# Designing a minibinder against an LysR-type HTH domain

The target is the HTH lysR-type domain-containing protein from unclassified Pseudomonas, and the chain used here may be only one domain of it. Proteins of this family typically use the helix-turn-helix domain to bind DNA.

Target sequence: MLDDLHSTDLNLMVVFATLMHERSVTLCAARLAVRQSTISGSLARLRTLFDDPLFIRAGRGVRPTQKALELARSIGPALELLHAALTHDCSSLSTESPTESPTQAIPNP

The binder is a 70-residue minibinder, and the starting design reads as follows.

Starting design: SNKLEKEIKELERLVRGIKYFILDLNHDIRLAKEDGDKKKEKEKKRELKQQKKKLRKTVKELKKKKKEAQ

Folding the sequences together gives this model.
């Protein structure tokens, strides 16, 4: 099981999650700063990996399949945990105040 | 034997995946024509030809593997 994960391009999971969010191949490509052909190729690899179309053309965007919705329940949180780990490891910001107001001028906080 | 069965299943999944990609490309070409976007239409048609060629090669490989399994 973990050996199969090792041989898998985990960046495909980022493409999957971005497509779930954007519901558009064009917008997904723009957000990831890659060509649309890169997203289309990644989707083809994802479809082979999960043996499912995952996203079906719907008008000018895409609609997820039932399997894509099910996978998102696992892949989404997994990516959030990875992101949190990277942010925690890379966080060097000294602002850990309990107050998080976005409109605060810096009075002394 | 188990290795050959895994290869056959992987090829079958790949064949199905390429077919979905071809359906997507046909849809995208139709929309590009509606938009008058000749650049996108040309790009998608080129991708379609590449995927049809890949499909034929993959189906040929699948048939070869299935014959080996007999």
């Amino acid at each position: 099981m973990l050996d199969d994960l090792h041989s898998t391009d985990l960046n495909l999971m980022v493409v999957f999650a971005t497509l779930m969010h954007e519901r558009s191949v064009t917008l997904c490509a723009a957000r990831l700063a890659v060509r649309q052909s890169t997203i289309s190729g990644s989707l083809a690899r994802l479809r082979t990996l999960f043996d499912d179309p995952l996203f079906i053309r719907a008008g000018r965007g895409v609609r997820p399949t039932q399997k894509a919705l099910e996978l998102a329940r696992s892949i989404g949180p997994a990516l959030e945990l990875l992101h949190a780990a990277l942010t925690h490891d890379c966080s060097s910001l000294s602002t850990e105040s309990p107050t998080e107001s976005p409109t605060q001028a810096i009075p002394n906080p | 034997s188990n290795k050959l069965e895994k290869e056959i299943k992987e090829l079958e999944r790949l064949v199905r995946g390429i077919k979905y990609f071809i359906l997507d490309l046909n849809h995208d070409i139709r929309l590009a024509k509606e938009d008058g976007d000749k650049k996108k239409e040309k790009e998608k048609k080129r991708e379609l030809k590449q995927q049809k060629k890949k499909l034929r090669k993959t189906v040929k490989e699948l048939k070869k593997k299935k014959k080996e399994a007999q």

Both the structures and the verdicts on binding are computed from modelled interfaces; nothing here is measured.

In the starting model, helix 1 of the binder supplies the main contacts. It runs across a target surface made of helical residues from Q36 to L49, strand residue R57, and loop residues including D51, P53, G59 and R60. Much of the pairing is between opposite charges. Binder D24, D28 and D35 form salt bridges with target R47, R57 and R60 respectively, while binder R16 does the same with target D51. Binder F21 sits against S40 and A44, Y20 against R47 and P53, R13 against D51, and L31 against R60. Binder H27 lies on R57 and hydrogen-bonds to the backbone of G59.

Each trial below mutates the best design so far, called the template.

## Trial 1: R16W

The mutation replaces binder R16, on helix 1, with tryptophan. Against the target, the R16W variant is predicted to perform far worse than the template, which stays as it is. In the template, R16 forms a salt bridge with target D51. The variant has no reliable predicted placement, so the tryptophan's own contacts are unknown. A likely factor is charge: tryptophan is bulky and neutral, and cannot pair ionically with an aspartate.

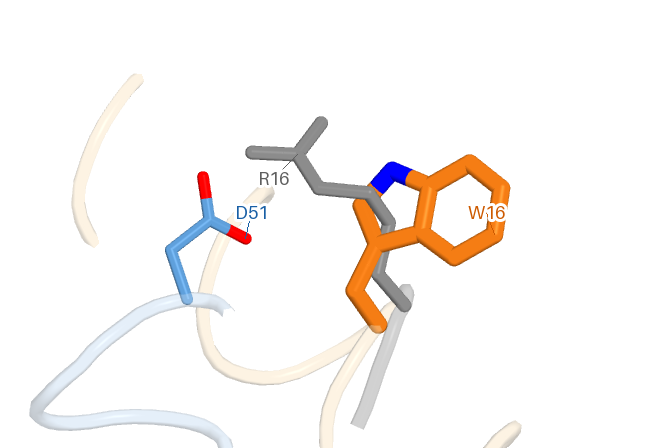
Close-up of R16W laid onto the earlier design's pose, with the old side chain in gray, the new one in orange and target residue D51 in blue. In every panel, a dashed line is a polar contact in that particular model; the text goes by what most predictions agree on, which may be fewer bonds.

## Trial 2: H27L

Here binder H27, further along helix 1, becomes leucine. H27L probably impairs binding, and by a wide margin, so the template is unchanged. H27 rests on target R57 and its side chain hydrogen-bonds to the backbone of G59. The model finds no dependable pose for the variant. Leucine is similar in bulk to part of histidine but has no polar side-chain atoms, so losing that hydrogen bond may be part of the cause.

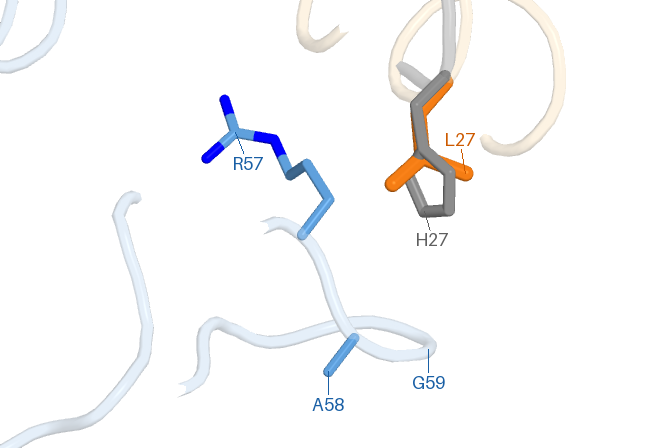
Close-up of H27L laid onto the earlier design's pose, with target residues R57, A58 and G59.

## Trial 3: Y20W

Binder Y20, on helix 1, becomes tryptophan. The predicted binding outlook for Y20W is positive: it ranks better than the template and becomes the new one. The tyrosine lies against target R47 and P53. The tryptophan keeps both neighbors and also reaches D51 and D52. Its larger aromatic surface plausibly accounts for the wider contact and the predicted gain.

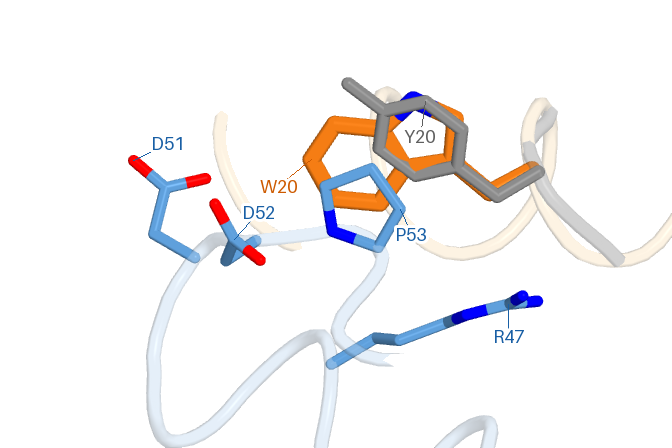
Close-up of Y20W, with target residues R47, D51, D52 and P53.

## Trial 4: L31F

Binder L31, toward the far end of the helix 1 contact surface, becomes phenylalanine. Per the model, L31F probably does not alter affinity for the target, and the template is kept. Leucine sits against target R60; phenylalanine does too, and adds G59. Binder E34 also gains a salt bridge with R60. These extra contacts bring no predicted benefit, and the contacts alone do not explain why.

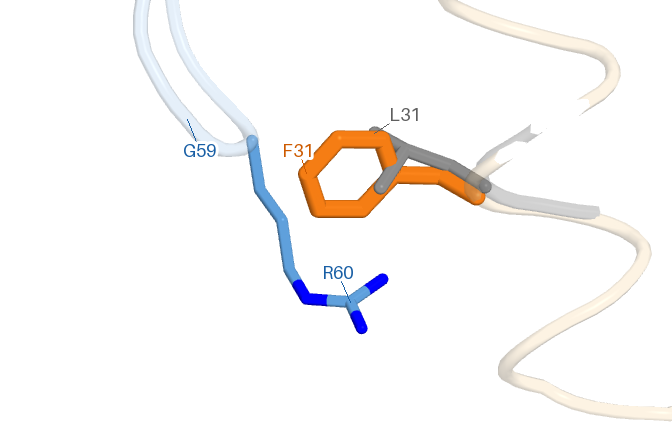
Close-up of L31F, with target residues G59 and R60.

## Trial 5: R16K

Position 16 is changed again, this time from arginine to lysine. In terms of predicted binding, R16K is a step backward from the template, which remains in place. Both side chains are positive, and both form a salt bridge with target D51. The listed contact is therefore the same before and after, and does not account for the loss.

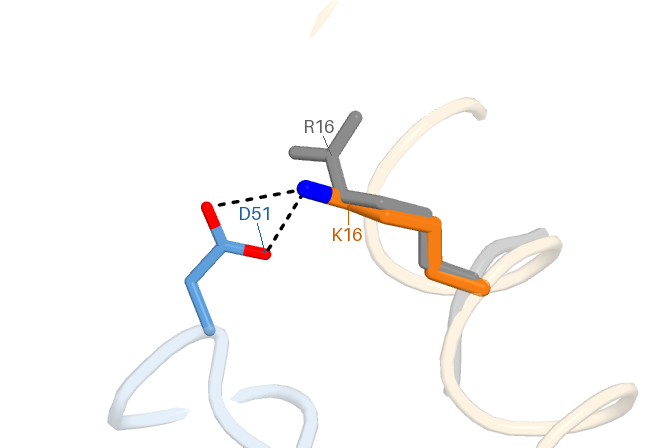
Close-up of R16K, with target residue D51.

## Trial 6: D24Y

Binder D24, near the middle of helix 1, becomes tyrosine. The predicted consequence of D24Y is greatly weakened binding, and the template carries on unchanged. D24 forms a salt bridge with target R47 and also lies against R57. The variant has no trustworthy pose. Tyrosine swaps a small, negative side chain for a large, neutral one, which probably suits a spot beside two arginines poorly.

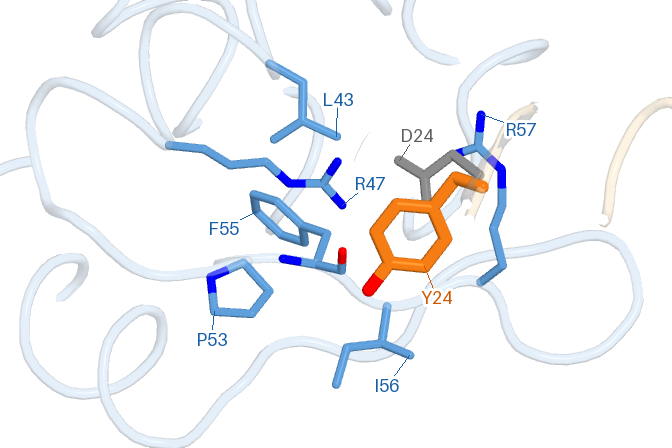
Close-up of D24Y laid onto the earlier design's pose, with target residues L43, R47, P53, F55, I56 and R57.

## Trial 7: R13V, D28E, L31K and E34D

Four helix 1 positions change together. Against the target, this variant is expected to perform far worse than the template, which is retained. Before the change, binder R13 lies against target D51, D28 forms a salt bridge with R57, L31 covers part of R60, and E34 makes only slight contact with R60. Afterward, no placement is reliable. R13V removes a positive charge near D51 and L31K puts one near R60, both plausible liabilities, but the trial cannot divide the loss among its mutations.

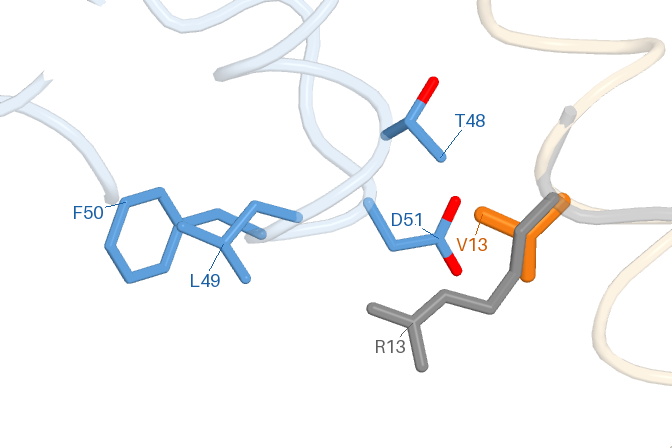
Close-up of R13V laid onto the earlier design's pose, with target residues T48, L49, F50 and D51.

## Trial 8: R13K, D24A, D28Q and Q50K

Three mutations fall on helix 1, and Q50K falls on helix 2. Together they probably impair binding severely, so the template stands. R13 contacts target D51, while D24 and D28 form salt bridges with R47 and R57. Q50 has no steady contact with the target. The variant's pose is not dependable. D24A and D28Q both remove negative charge opposite arginines, which may well contribute, though neither mutation is isolated here.

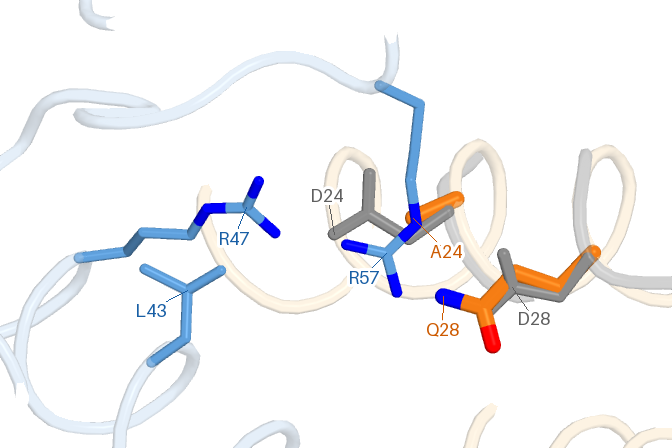
Close-up of D24A and D28Q laid onto the earlier design's pose, with target residues L43, R47 and R57.

## Trial 9: E10Q, R16K, G17A and F21H

All four mutations are on helix 1. The combined variant has a positive predicted outlook: it ranks better than the template and replaces it. Position 10 lacks steady target contact in either form. K16 keeps the salt bridge with target D51. G17 only grazes T48, whereas A17 lightly touches A44, R47 and T48. F21 contacts S40 and A44, while H21 keeps only S40. Alanine's small added side chain may help fill space, but the gain belongs to the set. R16K looked worse alone in trial 5, so its acceptance here does not show that lysine is the better choice.

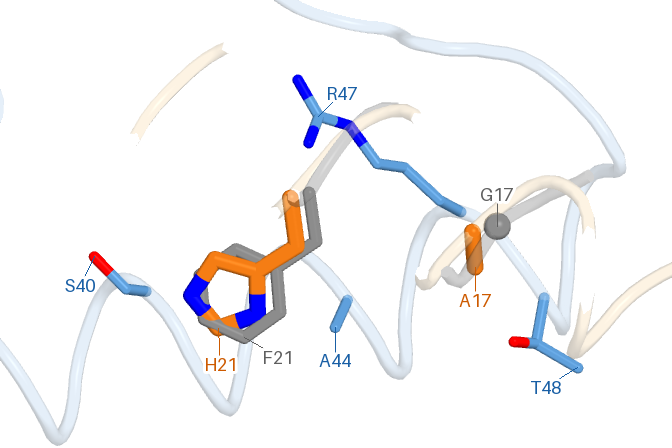
Close-up of F21H and G17A, with target residues S40, A44, R47 and T48.

## Trial 10: A17H, H21F, D24Y and E47D

The first three mutations are on helix 1 and the last is on helix 2. Per the model, the combination probably lowers affinity for the target by a large amount, and the template stays. In it, A17 lightly touches A44, R47 and T48, H21 sits on S40, D24 pairs with R47, and E47 brushes S37. No new contacts can be read with confidence. D24Y again removes a negative charge beside arginines, and it did badly alone in trial 6, though the other three may also matter.

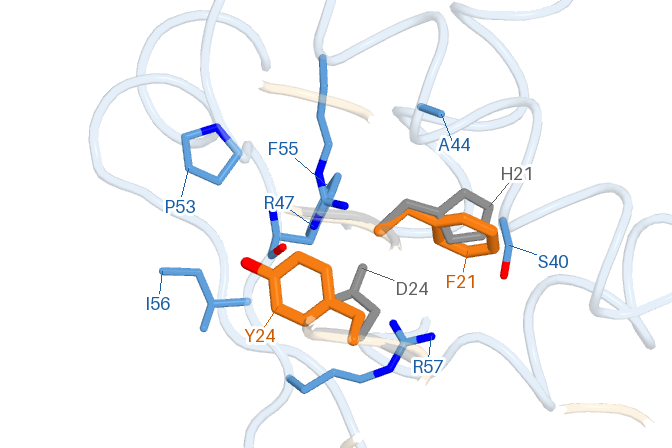
Close-up of D24Y and H21F laid onto the earlier design's pose, with target residues S40, A44, R47, P53, F55, I56 and R57.

## Trial 11: R13Q, A17Q, D28Q and E47S

Again, three helix 1 mutations join one on helix 2. In terms of predicted binding, the set is a large step backward from the template, which is kept. In the current template, R13 hydrogen-bonds to the backbone of target T48 and L49 and lies against T48 and D51. D28 holds its salt bridge with R57, while A17 and E47 make only light contacts. The variant has no confident placement. Both R13Q and D28Q replace a charged side chain with a neutral one, a plausible but unisolated cause.

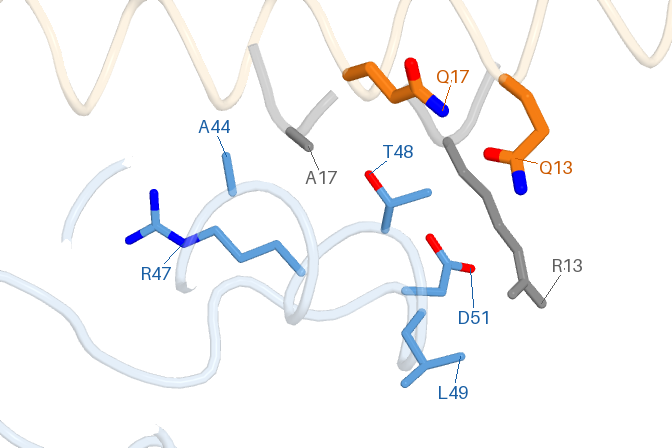
Close-up of R13Q and A17Q, with target residues A44, R47, T48, L49 and D51.

## Trial 12: K16P

Binder K16 becomes proline, within helix 1. The predicted consequence of K16P is weakened binding, and the template is not replaced. The salt bridge between K16 and target D51 shrinks to a slight touch, and R13 loses its hydrogen bond to the backbone of T48. Proline carries no side-chain charge and generally fits poorly inside a helix, so either property may be involved.

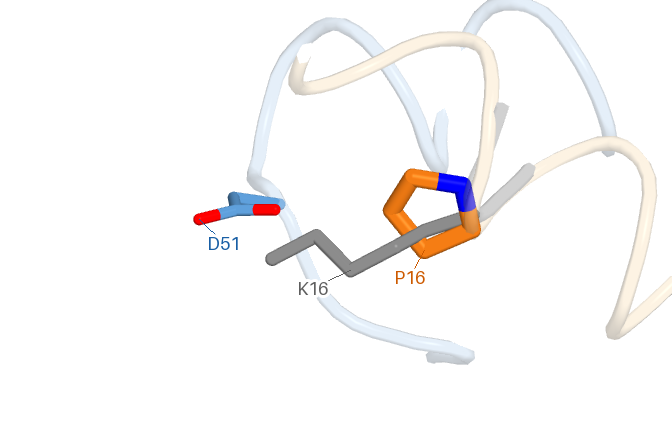
Close-up of K16P, with target residue D51.

## Trial 13: R13K, H27M, L31E and E47Q

Helix 1 takes three mutations and helix 2 takes E47Q. Against the target, the variant is predicted to perform far worse than the template, which continues. K13 still contacts D51 but loses R13's hydrogen bonds to the T48 and L49 backbone. M27 stays on R57 without H27's hydrogen bond to G59. E31 gains a salt bridge with R57 and still lies on R60, and E34 also pairs with R60. Position 47 keeps its faint contact with S37. The added salt bridges evidently do not offset the combined losses, among which the missing hydrogen bonds are likely candidates.

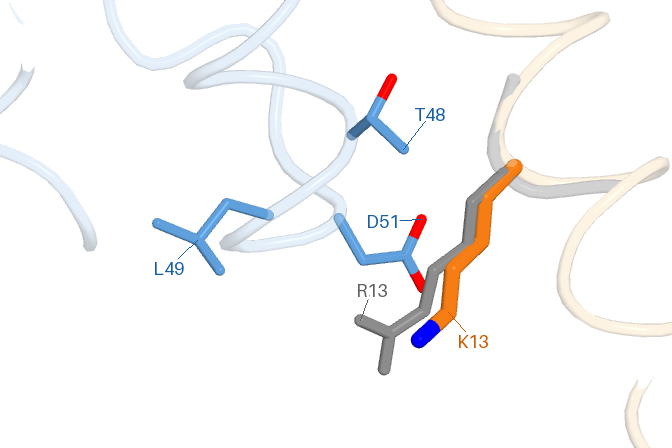
Close-up of R13K, with target residues T48, L49 and D51.

## Trial 14: E34N

Binder E34, on helix 1, becomes asparagine. E34N probably makes no difference to binding, and the template is left alone. The glutamate only grazes target R60, and the asparagine has no steady contact at all. Since so little is lost, a neutral result is unsurprising.

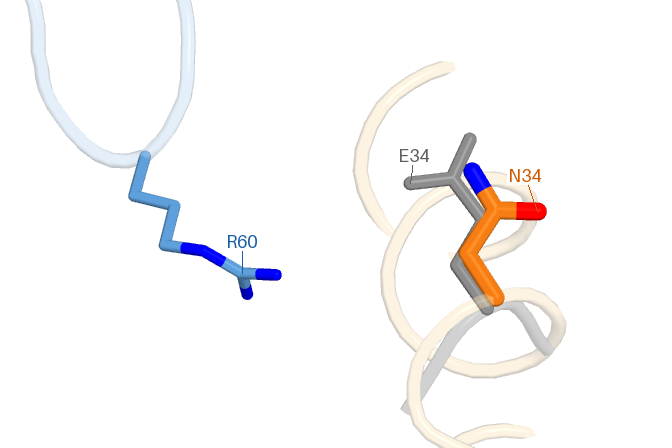
Close-up of E34N, with target residue R60.

## Trial 15: L14V, D28E, L31P and K44S

Three helix 1 mutations combine with K44S on helix 2. The predicted outlook is strongly negative, and the template holds. V14 keeps L14's light touch on T48. E28 only brushes R57, where D28 had a salt bridge; P31 leaves R60 for a slight contact with R57; S44 loses K44's faint contact with Q36. R13, D24 and H27 each lose a contact as well. Proline's poor fit within a helix may contribute to this wider loosening, but the trial does not isolate it.

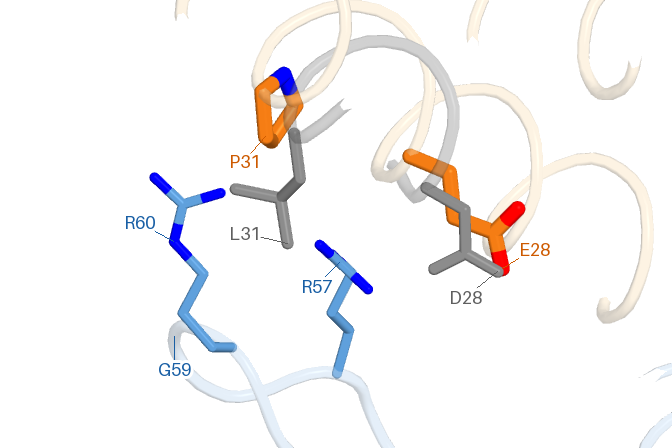
Close-up of L31P and D28E, with target residues R57, G59 and R60.

## Trial 16: W20S, D24Y, L31W and K44N

The first three mutations are on helix 1, the fourth on helix 2. Per the model, the set probably lowers affinity for the target greatly, so the template is unchanged. There, W20 covers R47, D52 and P53, D24 pairs with R47, L31 rests on R60, and K44 lightly touches Q36. The variant's pose is unreliable. W20S gives up a large aromatic surface and D24Y a negative charge, both plausible contributors.

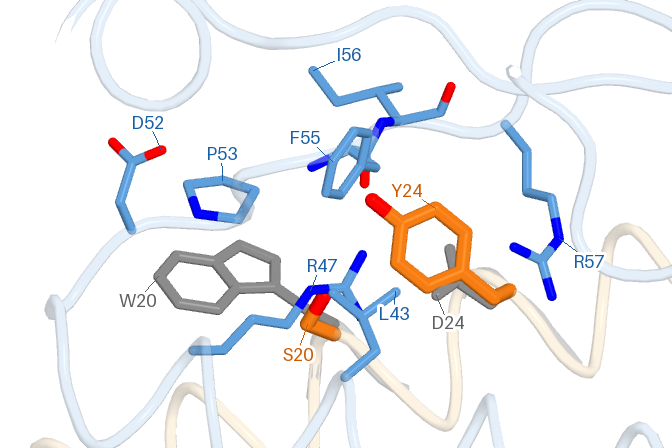
Close-up of D24Y and W20S laid onto the earlier design's pose, with target residues L43, R47, D52, P53, F55, I56 and R57.

## Trial 17: D24T

Binder D24 becomes threonine, with nothing else altered. In terms of predicted binding, D24T is a large step backward from the template, which is kept. The binder moves to a different pose, where T24 contacts target L69 and R73 and hydrogen-bonds to R73. Threonine is small and polar but uncharged, so it cannot replace the salt bridge with R47, a likely reason the original placement is no longer favored.

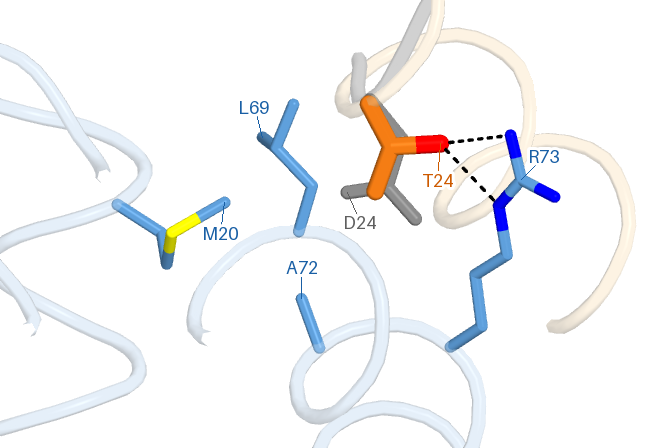
Close-up of D24T with the old binder laid onto the new pose, showing target residues M20, L69, A72 and R73.

## The final design

The best design overall is the variant from trial 9. It carries Y20W, E10Q, R16K, G17A and F21H, and is predicted to bind far better than the starting design.

Final design: SNKLEKEIKQLERLVKAIKWHILDLNHDIRLAKEDGDKKKEKEKKRELKQQKKKLRKTVKELKKKKKEAQ

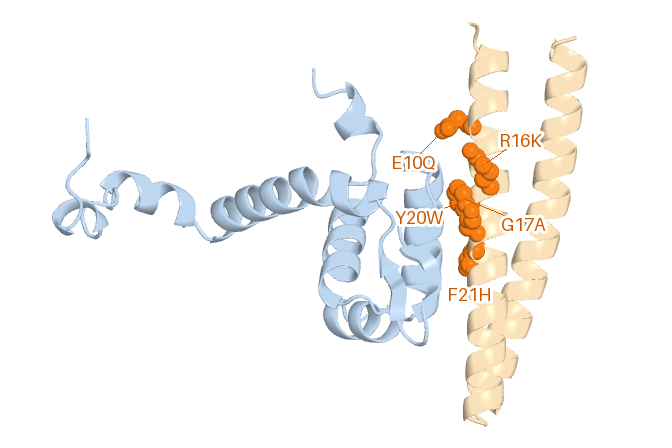
The whole final complex, with the target in pale blue, the binder in pale orange, and the side chains that differ from the start as orange spheres.

## What this target wants from a binder

The predictions favor a helix that sets acidic side chains against the target's arginines. Position 24 is the clearest case: aspartate pairs with R47, and tyrosine and threonine each fail badly on their own. Aspartate at 28, facing R57, also looks worth keeping, although glutamate and glutamine were tried there only alongside other mutations. D35 and E43 form salt bridges with R60 and R35 in the final model, but neither was tested.

Near D51, the preference is for positive charge. At position 16, tryptophan and proline both lose ground. Arginine beats lysine in the one direct comparison, yet lysine belongs to the winning set, so the choice between them may depend on the surroundings. Arginine at 13 adds hydrogen bonds to the T48 and L49 backbone; its replacements appear only in losing combinations, so its own weight is uncertain.

Position 20 favors a broad aromatic side chain, with tryptophan predicted to improve on tyrosine. Position 27 favors histidine, which can both lie on R57 and hydrogen-bond to G59; leucine alone costs a great deal. Position 31 accepts leucine or phenylalanine about equally, while position 34 tolerates the loss of its charge. Alanine at 17 and histidine at 21 come with the winning set, but their separate effects are unknown.

The main things to avoid are neutral replacements at position 24, loss of positive charge at 16, and loss of hydrogen-bonding ability at 27. Extra contacts are not a reliable goal in themselves, since some variants gain them with no predicted benefit.